Side-chain preferences of a minibinder against an AraC-type sugar-binding domain

The surface covered by the binder consists of a helix near the target's C-terminus and the strands and loops beside it, a largely hydrophobic patch with polar and charged edges. The target is an AraC-type arabinose-binding/dimerisation domain-containing protein from Atribacteria, possibly represented here by a single domain. All structures and outcomes are computed, and none has been tested by experiment.

Target sequence: MKIKKNHELNGVQIPKPFNREVRIIFSPDIDEGCGCNLIQAIIYPFSKTDYRYRDRVEIVFIVSGKGIFVCNDQEYPIESDSAIFIEKGDKIQIVNTESKNLNLVSFYPNPYNSYELYQKLLNAAEMAQREKTEQ

Starting binder, a 70-residue helical minibinder: SGEFKETLEALKEQFIQARKENSEEAFEQVLQDYREAVEAVQKSGKLSKREIFRLIQEFFQELFKIIENN

Predicted starting complex, target first:
């Protein structure tokens, strides 16, 4: 049995334009016998995630706050106690529309290695910088 | 181990250089080399899963800071 508390977990700070903190809570490459990823994201006021395709199922639970879930160019309001089932092939983004943090947990039943998750986030941040430079 | 940490420091420097050159090819090479280094250390058994994860997380935090500061 393991208990992981928020103050004992280190997060990674994602820079603009996708300002948020991301914590990997449980993952198979860290936690023996774990068959999934469990991840927390804290999306800062008026910030958002990158808008990208998912190559596997993801389940999101909104712990607190409000925002907009964008899926395949359609917008859906979300709030605390919302649960979202994201299918393989969906293009998704989560937007914090409020002046308070949007706190969510992501669950991948078919897990990534932890470094793959970080690489996806890094690539999104770098591509955003390239778009600015090319304009 | 110190060897993996040294490899990560070299990759960080290559990432900085790839950004200075604005080279997509150099960026993709850094990511590929990183994946290979992680796979090698995981297979080696020289470090625990927890220590490898800590080093991976520190590495990416540093890279995100580099992106932010530019």
């Amino acid at each position: 049995m393991k208990i992981k508390k928020n103050h004992e977990l280190n997060g990674v700070q994602i820079p603009k334009p996708f300002n948020r903190e991301v914590r990997i809570i449980f993952s198979p490459d860290i936690d023996e016998g774990c068959g999934c990823n469990l991840i927390q994201a804290i999306i800062y006021p008026f910030s958002k995630t990158d808008y990208r395709y998912r190559d596997r199922v993801e389940i999101v639970f909104i712990v607190s706050g409000k925002g907009i879930f964008v899926c395949n160019d359609q917008e859906y309001p979300i709030e605390s106690d919302s649960a979202i089932f994201i299918e393989k092939g969906d293009k998704i983004q989560i937007v914090n529309t409020e002046s308070k943090n949007l706190n969510l947990v992501s669950f991948y039943p078919n897990p990534y290695n932890s470094y793959e998750l970080y690489q996806k986030l890094l690539n999104a941040a770098e591509m955003a910088q390239r778009e600015k430079t090319e304009q | 181990s110190g060897e993996f940490k040294e490899t990560l420091e070299a990759l960080k420097e290559q990432f900085i250089q790839a950004r200075k050159e604005n080279s997509e090819e150099a960026f993709e090479q850094v990511l590929q080399d990183y994946r290979e280094a992680v796979e090698a250390v995981q297979k080696s058994g020289k470090l625990s899963k927890r220590e490898i994860f800590r080093l991976i997380q520190e590495f990416f935090q540093e890279l995100f800071k580099i992106i932010e500061n530019n």

The binder's third helix lies across the patch, its second runs along the target helix, and its first reaches the target's L122 and E126. Each candidate is made from the best design so far and compared with it. Edits always refer to binder positions.

The first candidate, F53->L/Q57->F in the third helix, is inferior by the score. The original F53 rests against the target's I24, I30, S114 and Y118, of which leucine reaches only I30. Phenylalanine at 57 gives up the hydrogen bonds to the target's Y118 and N10 backbone. Either loss could be responsible.

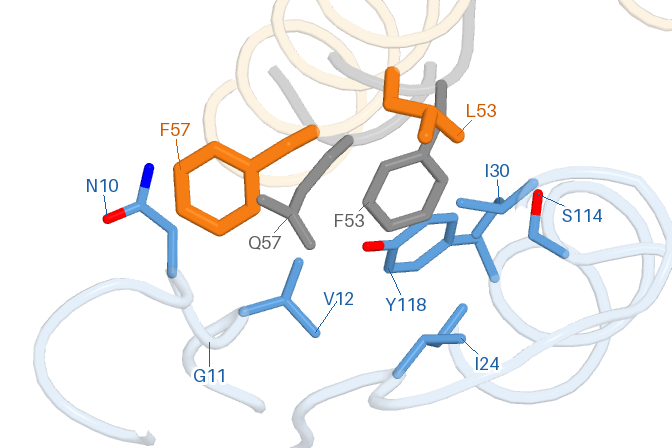
Q57->F and F53->L near the target's N10, V12, I24, I30 and Y118, with old side chains gray, new ones orange and target residues blue. Throughout, dashed lines are the polar contacts of just the one model drawn; the discussion ignores those that don't recur across predictions.

With F53->Y/Q57->T, predicted affinity is essentially unchanged, and the starting design stays. Tyrosine keeps the contacts of F53, while threonine still hydrogen-bonds to the target's Y118, though no longer to N10. Preserving the ring and a polar partner for Y118 appears sufficient.

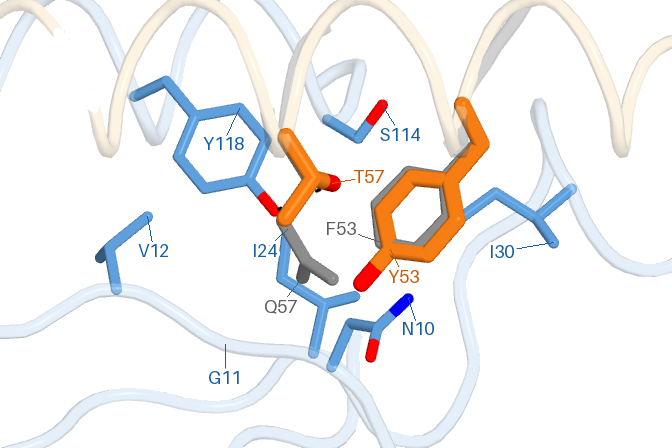
F53->Y and Q57->T beside the target's N10, I24, I30 and Y118.

E24->R/F27->L, in the second helix, also scores about level and is not kept. Arginine only grazes the target's R130, where glutamate had packed, and leucine retains the target's E126 but loses L122. These old contacts seem to contribute little.

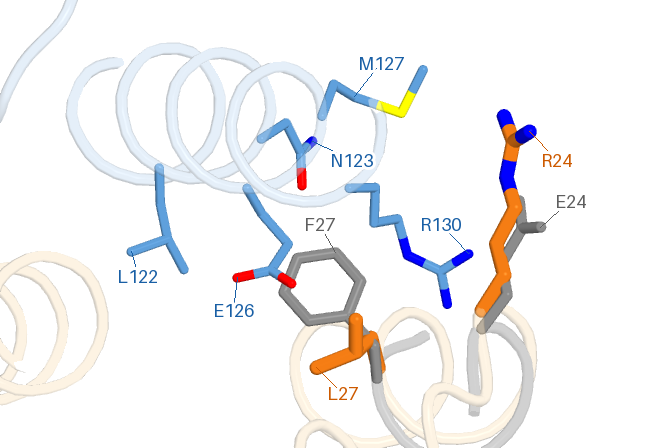
F27->L and E24->R near the target's L122, E126 and R130.

E24->L/F27->Y is favored by the calculation and becomes the best design so far. Leucine shifts the contact from the target's R130 to the nonpolar M127. Tyrosine leaves the target's L122, lies against N123, E126 and M127, and hydrogen-bonds to N123. Both changes suit this partly polar edge, and their contributions cannot be separated.

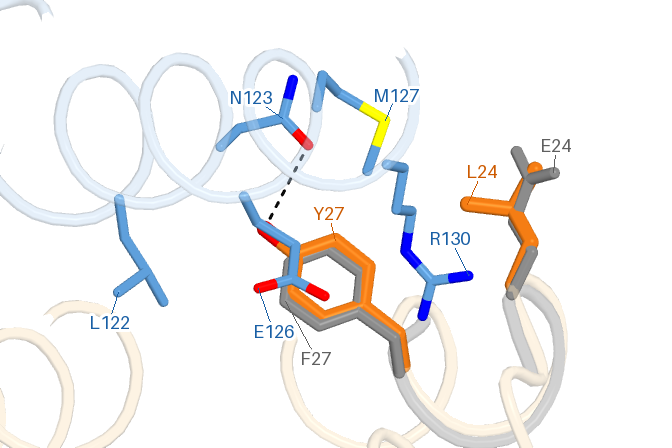
F27->Y and E24->L with the target's N123, E126, M127 and R130.

Predicted affinity falls sharply with L63->D/F64->E in the third helix. Previously L63 touched the target's L122, and F64 sat among its V12, I14, P15, L121, L122 and A125. The model now finds no reliable placement for the binder, plausibly because burying carboxylates against a hydrophobic surface is costly.

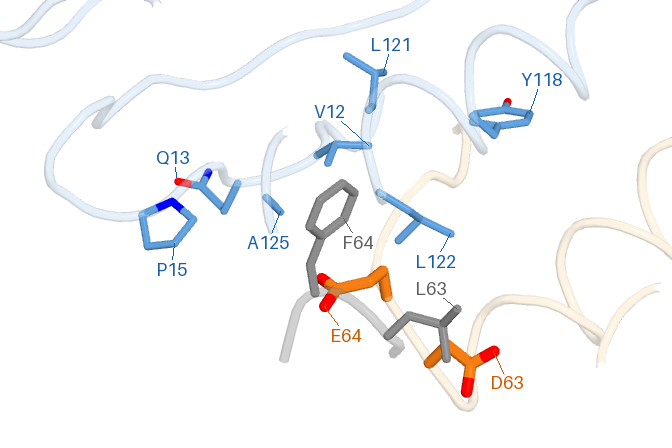
F64->E and L63->D near the target's V12, P15, L121, L122 and A125.

F53->R/N70->Q is disfavored by the calculation. Arginine hydrogen-bonds to the backbone of the target's I24, but loses S114 and Y118 and brings positive charge close to K4. At the binder's C-terminus, glutamine turns a marginal contact with the target's Q129 into a hydrogen bond. The new bonds apparently fail to repay the lost ring and the repulsion.

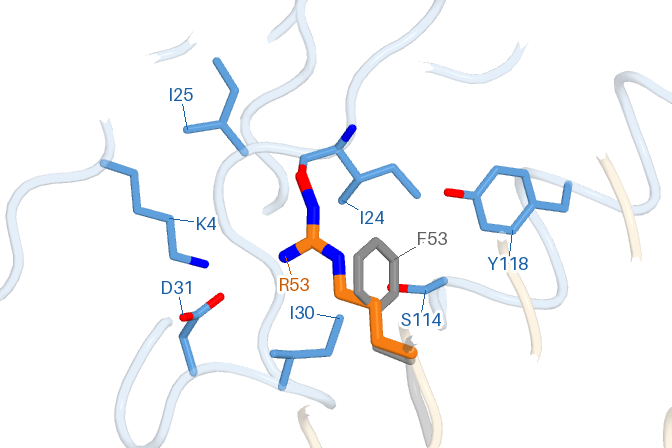
F53->R among the target's K4, I24, I30, S114 and Y118.

I67->D/E68->H, at the end of the third helix, is far inferior by the score. Isoleucine had packed against the target's P15, L122, A125, E126 and Q129, whereas aspartate holds no lasting contact. Position 68 moves from the target's P15 to Q129. Replacing a hydrophobic side chain with an acid near the target's E126 is the likelier cause.

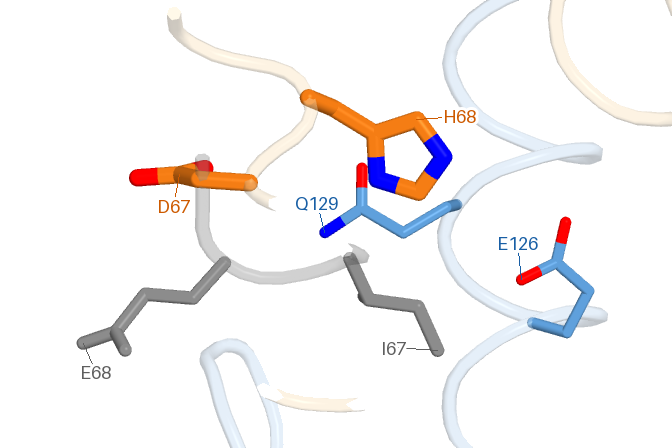
I67->D and E68->H near the target's E126 and Q129, with the old binder laid onto the new pose.

For I56->A/L63->W, both in the third helix, the fall in predicted affinity is large. Alanine is too short to maintain the packing of I56 against the target's Y115 and Y118. Tryptophan still touches the target's L122, so the lost packing is the visible defect, although crowding by the larger ring may contribute.

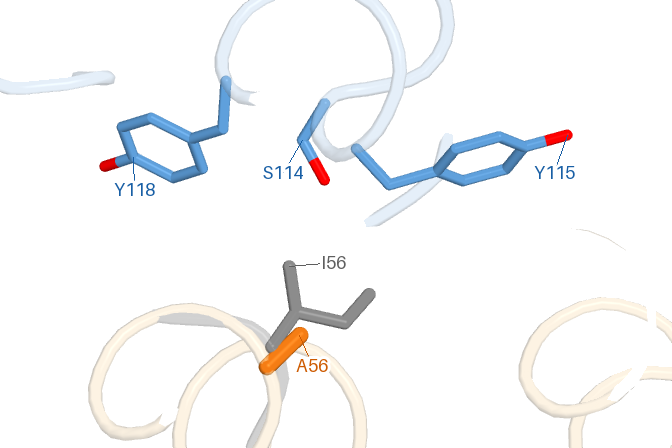
I56->A beside the target's S114, Y115 and Y118.

The candidate S23->D/F53->V is inferior by the score. Position 23, in the loop before the second helix, only brushes the target's R130 in either form. Valine at 53 keeps the target's I30 but loses I24, S114 and Y118, which suggests that it underfills the site.

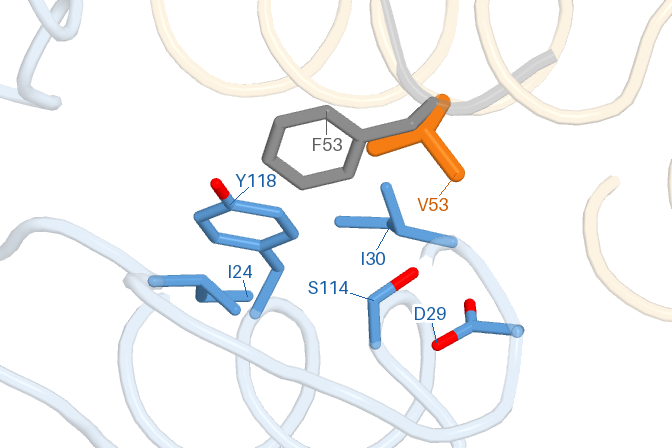
F53->V near the target's I24, I30, S114 and Y118.

The calculation shows no real preference for I67->L/E68->R, and the edits are set aside. Leucine reproduces the contacts of isoleucine, including the backbone hydrogen bond to the target's Q129. Arginine stays on the target's P15 and adds a hydrogen bond to the Q13 backbone, while a few contacts elsewhere lapse. Position 67 seems to accept either aliphatic shape.

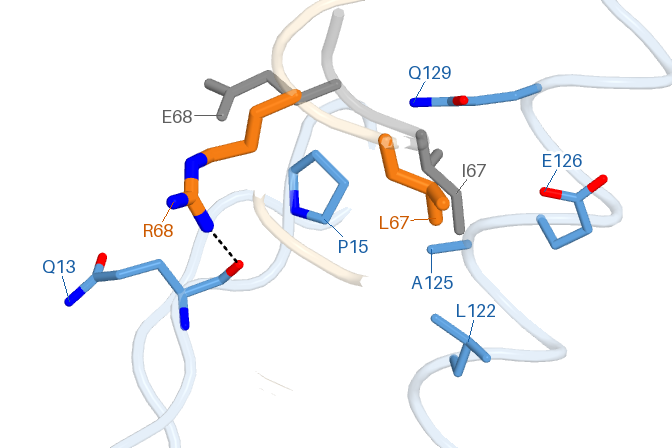
I67->L and E68->R with the target's Q13, P15, L122, A125 and Q129.

Predicted affinity falls with R35->M/F53->M. In the second helix, position 35 moves from the target's Y115 to Q119, and methionine at 53 keeps I30, S114 and Y118 but loses I24. The binder's E39 also loses a hydrogen bond to the target's Y115, and its K49 a salt bridge to the target's E32. A flexible chain may replace a ring poorly, but the losses are widespread.

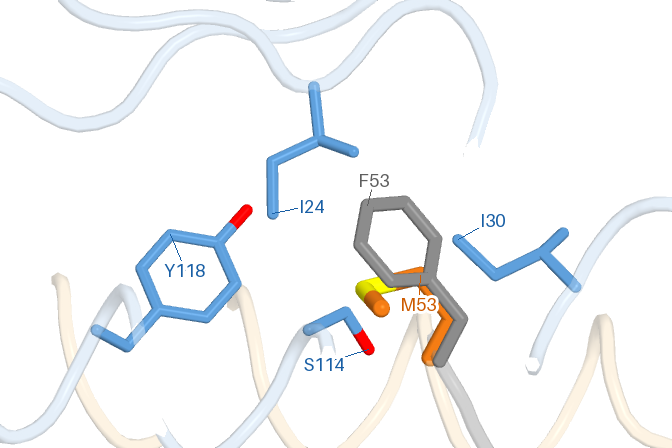
F53->M beside the target's I24, I30, S114 and Y118.

F15->Q/F60->L is strongly disfavored by the calculation. Position 15, in the first helix, has only slight target contact before and after. In the third helix, F60 had spanned the target's Y118, Q119 and L122, while leucine reaches only Y118. This shrunken contact probably matters, though F15 may also support the binder's own fold.

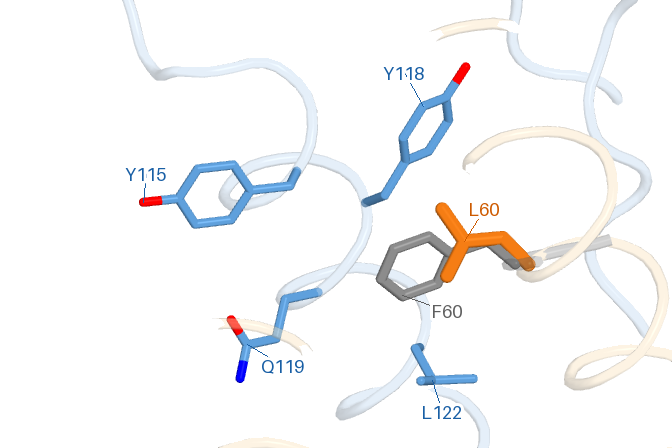
F60->L near the target's Y115, Y118, Q119 and L122.

V38->S/L63->A leaves predicted affinity about where it was and is not adopted. Serine in the second helix still touches the target's Y115, and alanine still touches its L122. Neither position appears to need its original bulk to stay in contact.

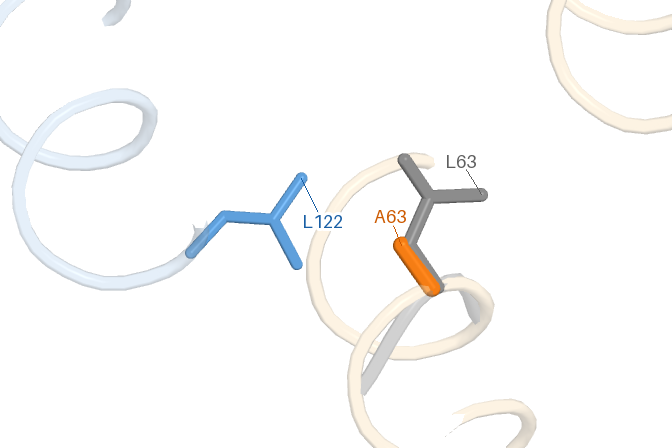
L63->A next to the target's L122.

By the score, E39->F/L63->F is inferior. Phenylalanine at 39, in the second helix, loses the glutamate's hydrogen bond to the target's Y115 and finds no stable contact in return. The ring at 63 meets only the target's L122, as leucine did, so its extra bulk brings no evident gain to offset that loss.

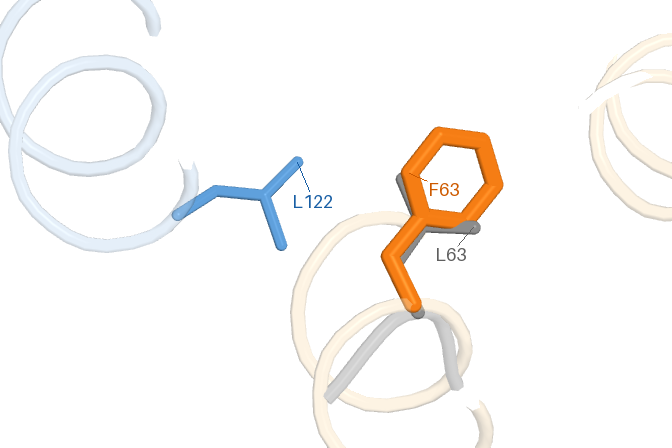
L63->F next to the target's L122.

With L24->I/Y27->T, predicted affinity drops steeply. Isoleucine contacts the target's R130 in place of M127. Threonine scarcely reaches the target's E126 and loses both M127 and the hydrogen bond to N123, so a hydroxyl on a short side chain seems unable to stand in for tyrosine. Both new residues are also beta-branched, which may strain the helix.

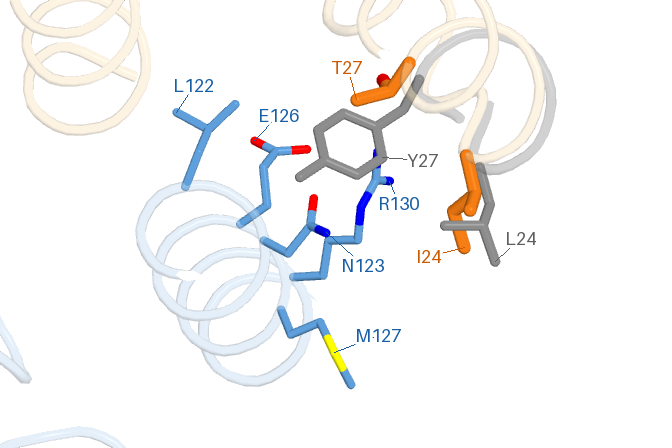
Y27->T and L24->I near the target's N123, E126, M127 and R130.

L31->S/V38->I, in the second helix, is superior by the score and becomes the best design so far. Position 31 loses its backbone hydrogen bond to the target's Q119, while isoleucine remains on Y115. The binder's Y34 leaves Y115 to hydrogen-bond with Q119, and its K49 gains a bond to the target's P28 backbone. The gain may come from this resettling, since the edited residues' own contacts do not explain it.

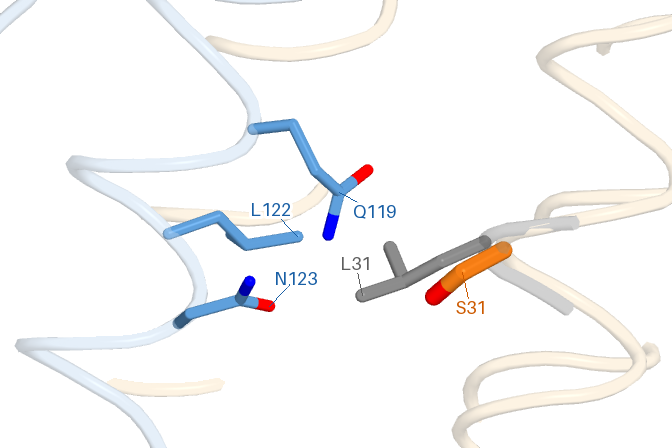
L31->S near the target's Q119, L122 and N123.

F53->V/L63->S is far inferior by the score. Valine again retains only the target's I30, and serine sets a polar group against its L122. The binder's K49 loses the target's P28 and D29, and its Q42 loses a hydrogen bond to the target's N113. The fall is larger than with the earlier valine, which may implicate serine, although the parent design also differs.

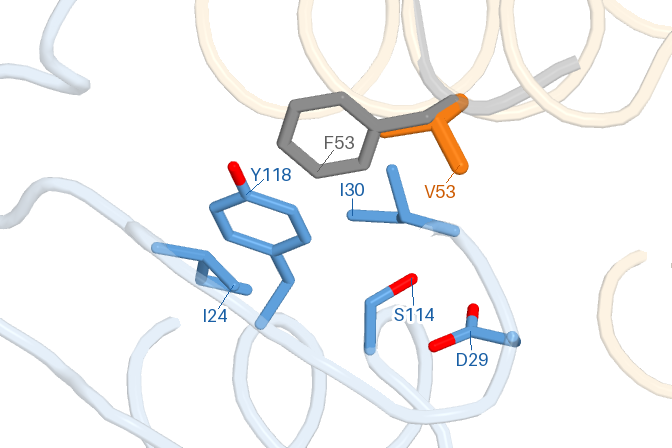
F53->V among the target's I24, D29, I30, S114 and Y118.

The best design overall carries E24->L/F27->Y/L31->S/V38->I. It is far superior to the start by the score, and its interface is predicted with confidence.

Final sequence: SGEFKETLEALKEQFIQARKENSLEAYEQVSQDYREAIEAVQKSGKLSKREIFRLIQEFFQELFKIIENN

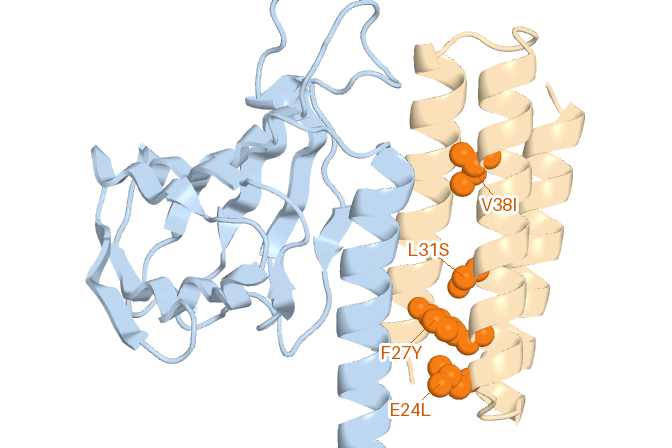
The whole final complex, with the target pale blue, the binder pale orange and side chains that differ from the start as orange spheres.

The predictions favor a hydrophobic face on the binder's third helix, with the caveat that every candidate changed two positions together. They favor an aromatic ring at 53 against the target's I24, I30, S114 and Y118, isoleucine at 56 against Y115 and Y118, and phenylalanines at 60 and 64 around L122. Isoleucine or leucine serves at 67, and leucine or alanine at 63, where larger or polar side chains appear only in disfavored candidates.

Around that core, the predictions favor polar groups that reach a partner: glutamine or threonine at 57 for the target's Y118, glutamate at 39 for its Y115, and lysine at 49 for its E32. On the second helix they favor tyrosine at 27, bonded to the target's N123, together with leucine at 24, and serine at 31 together with isoleucine at 38. They argue against acids at 63, 64 and 67, a nonaromatic or positively charged residue at 53, and shortening the side chains at 56 and 60.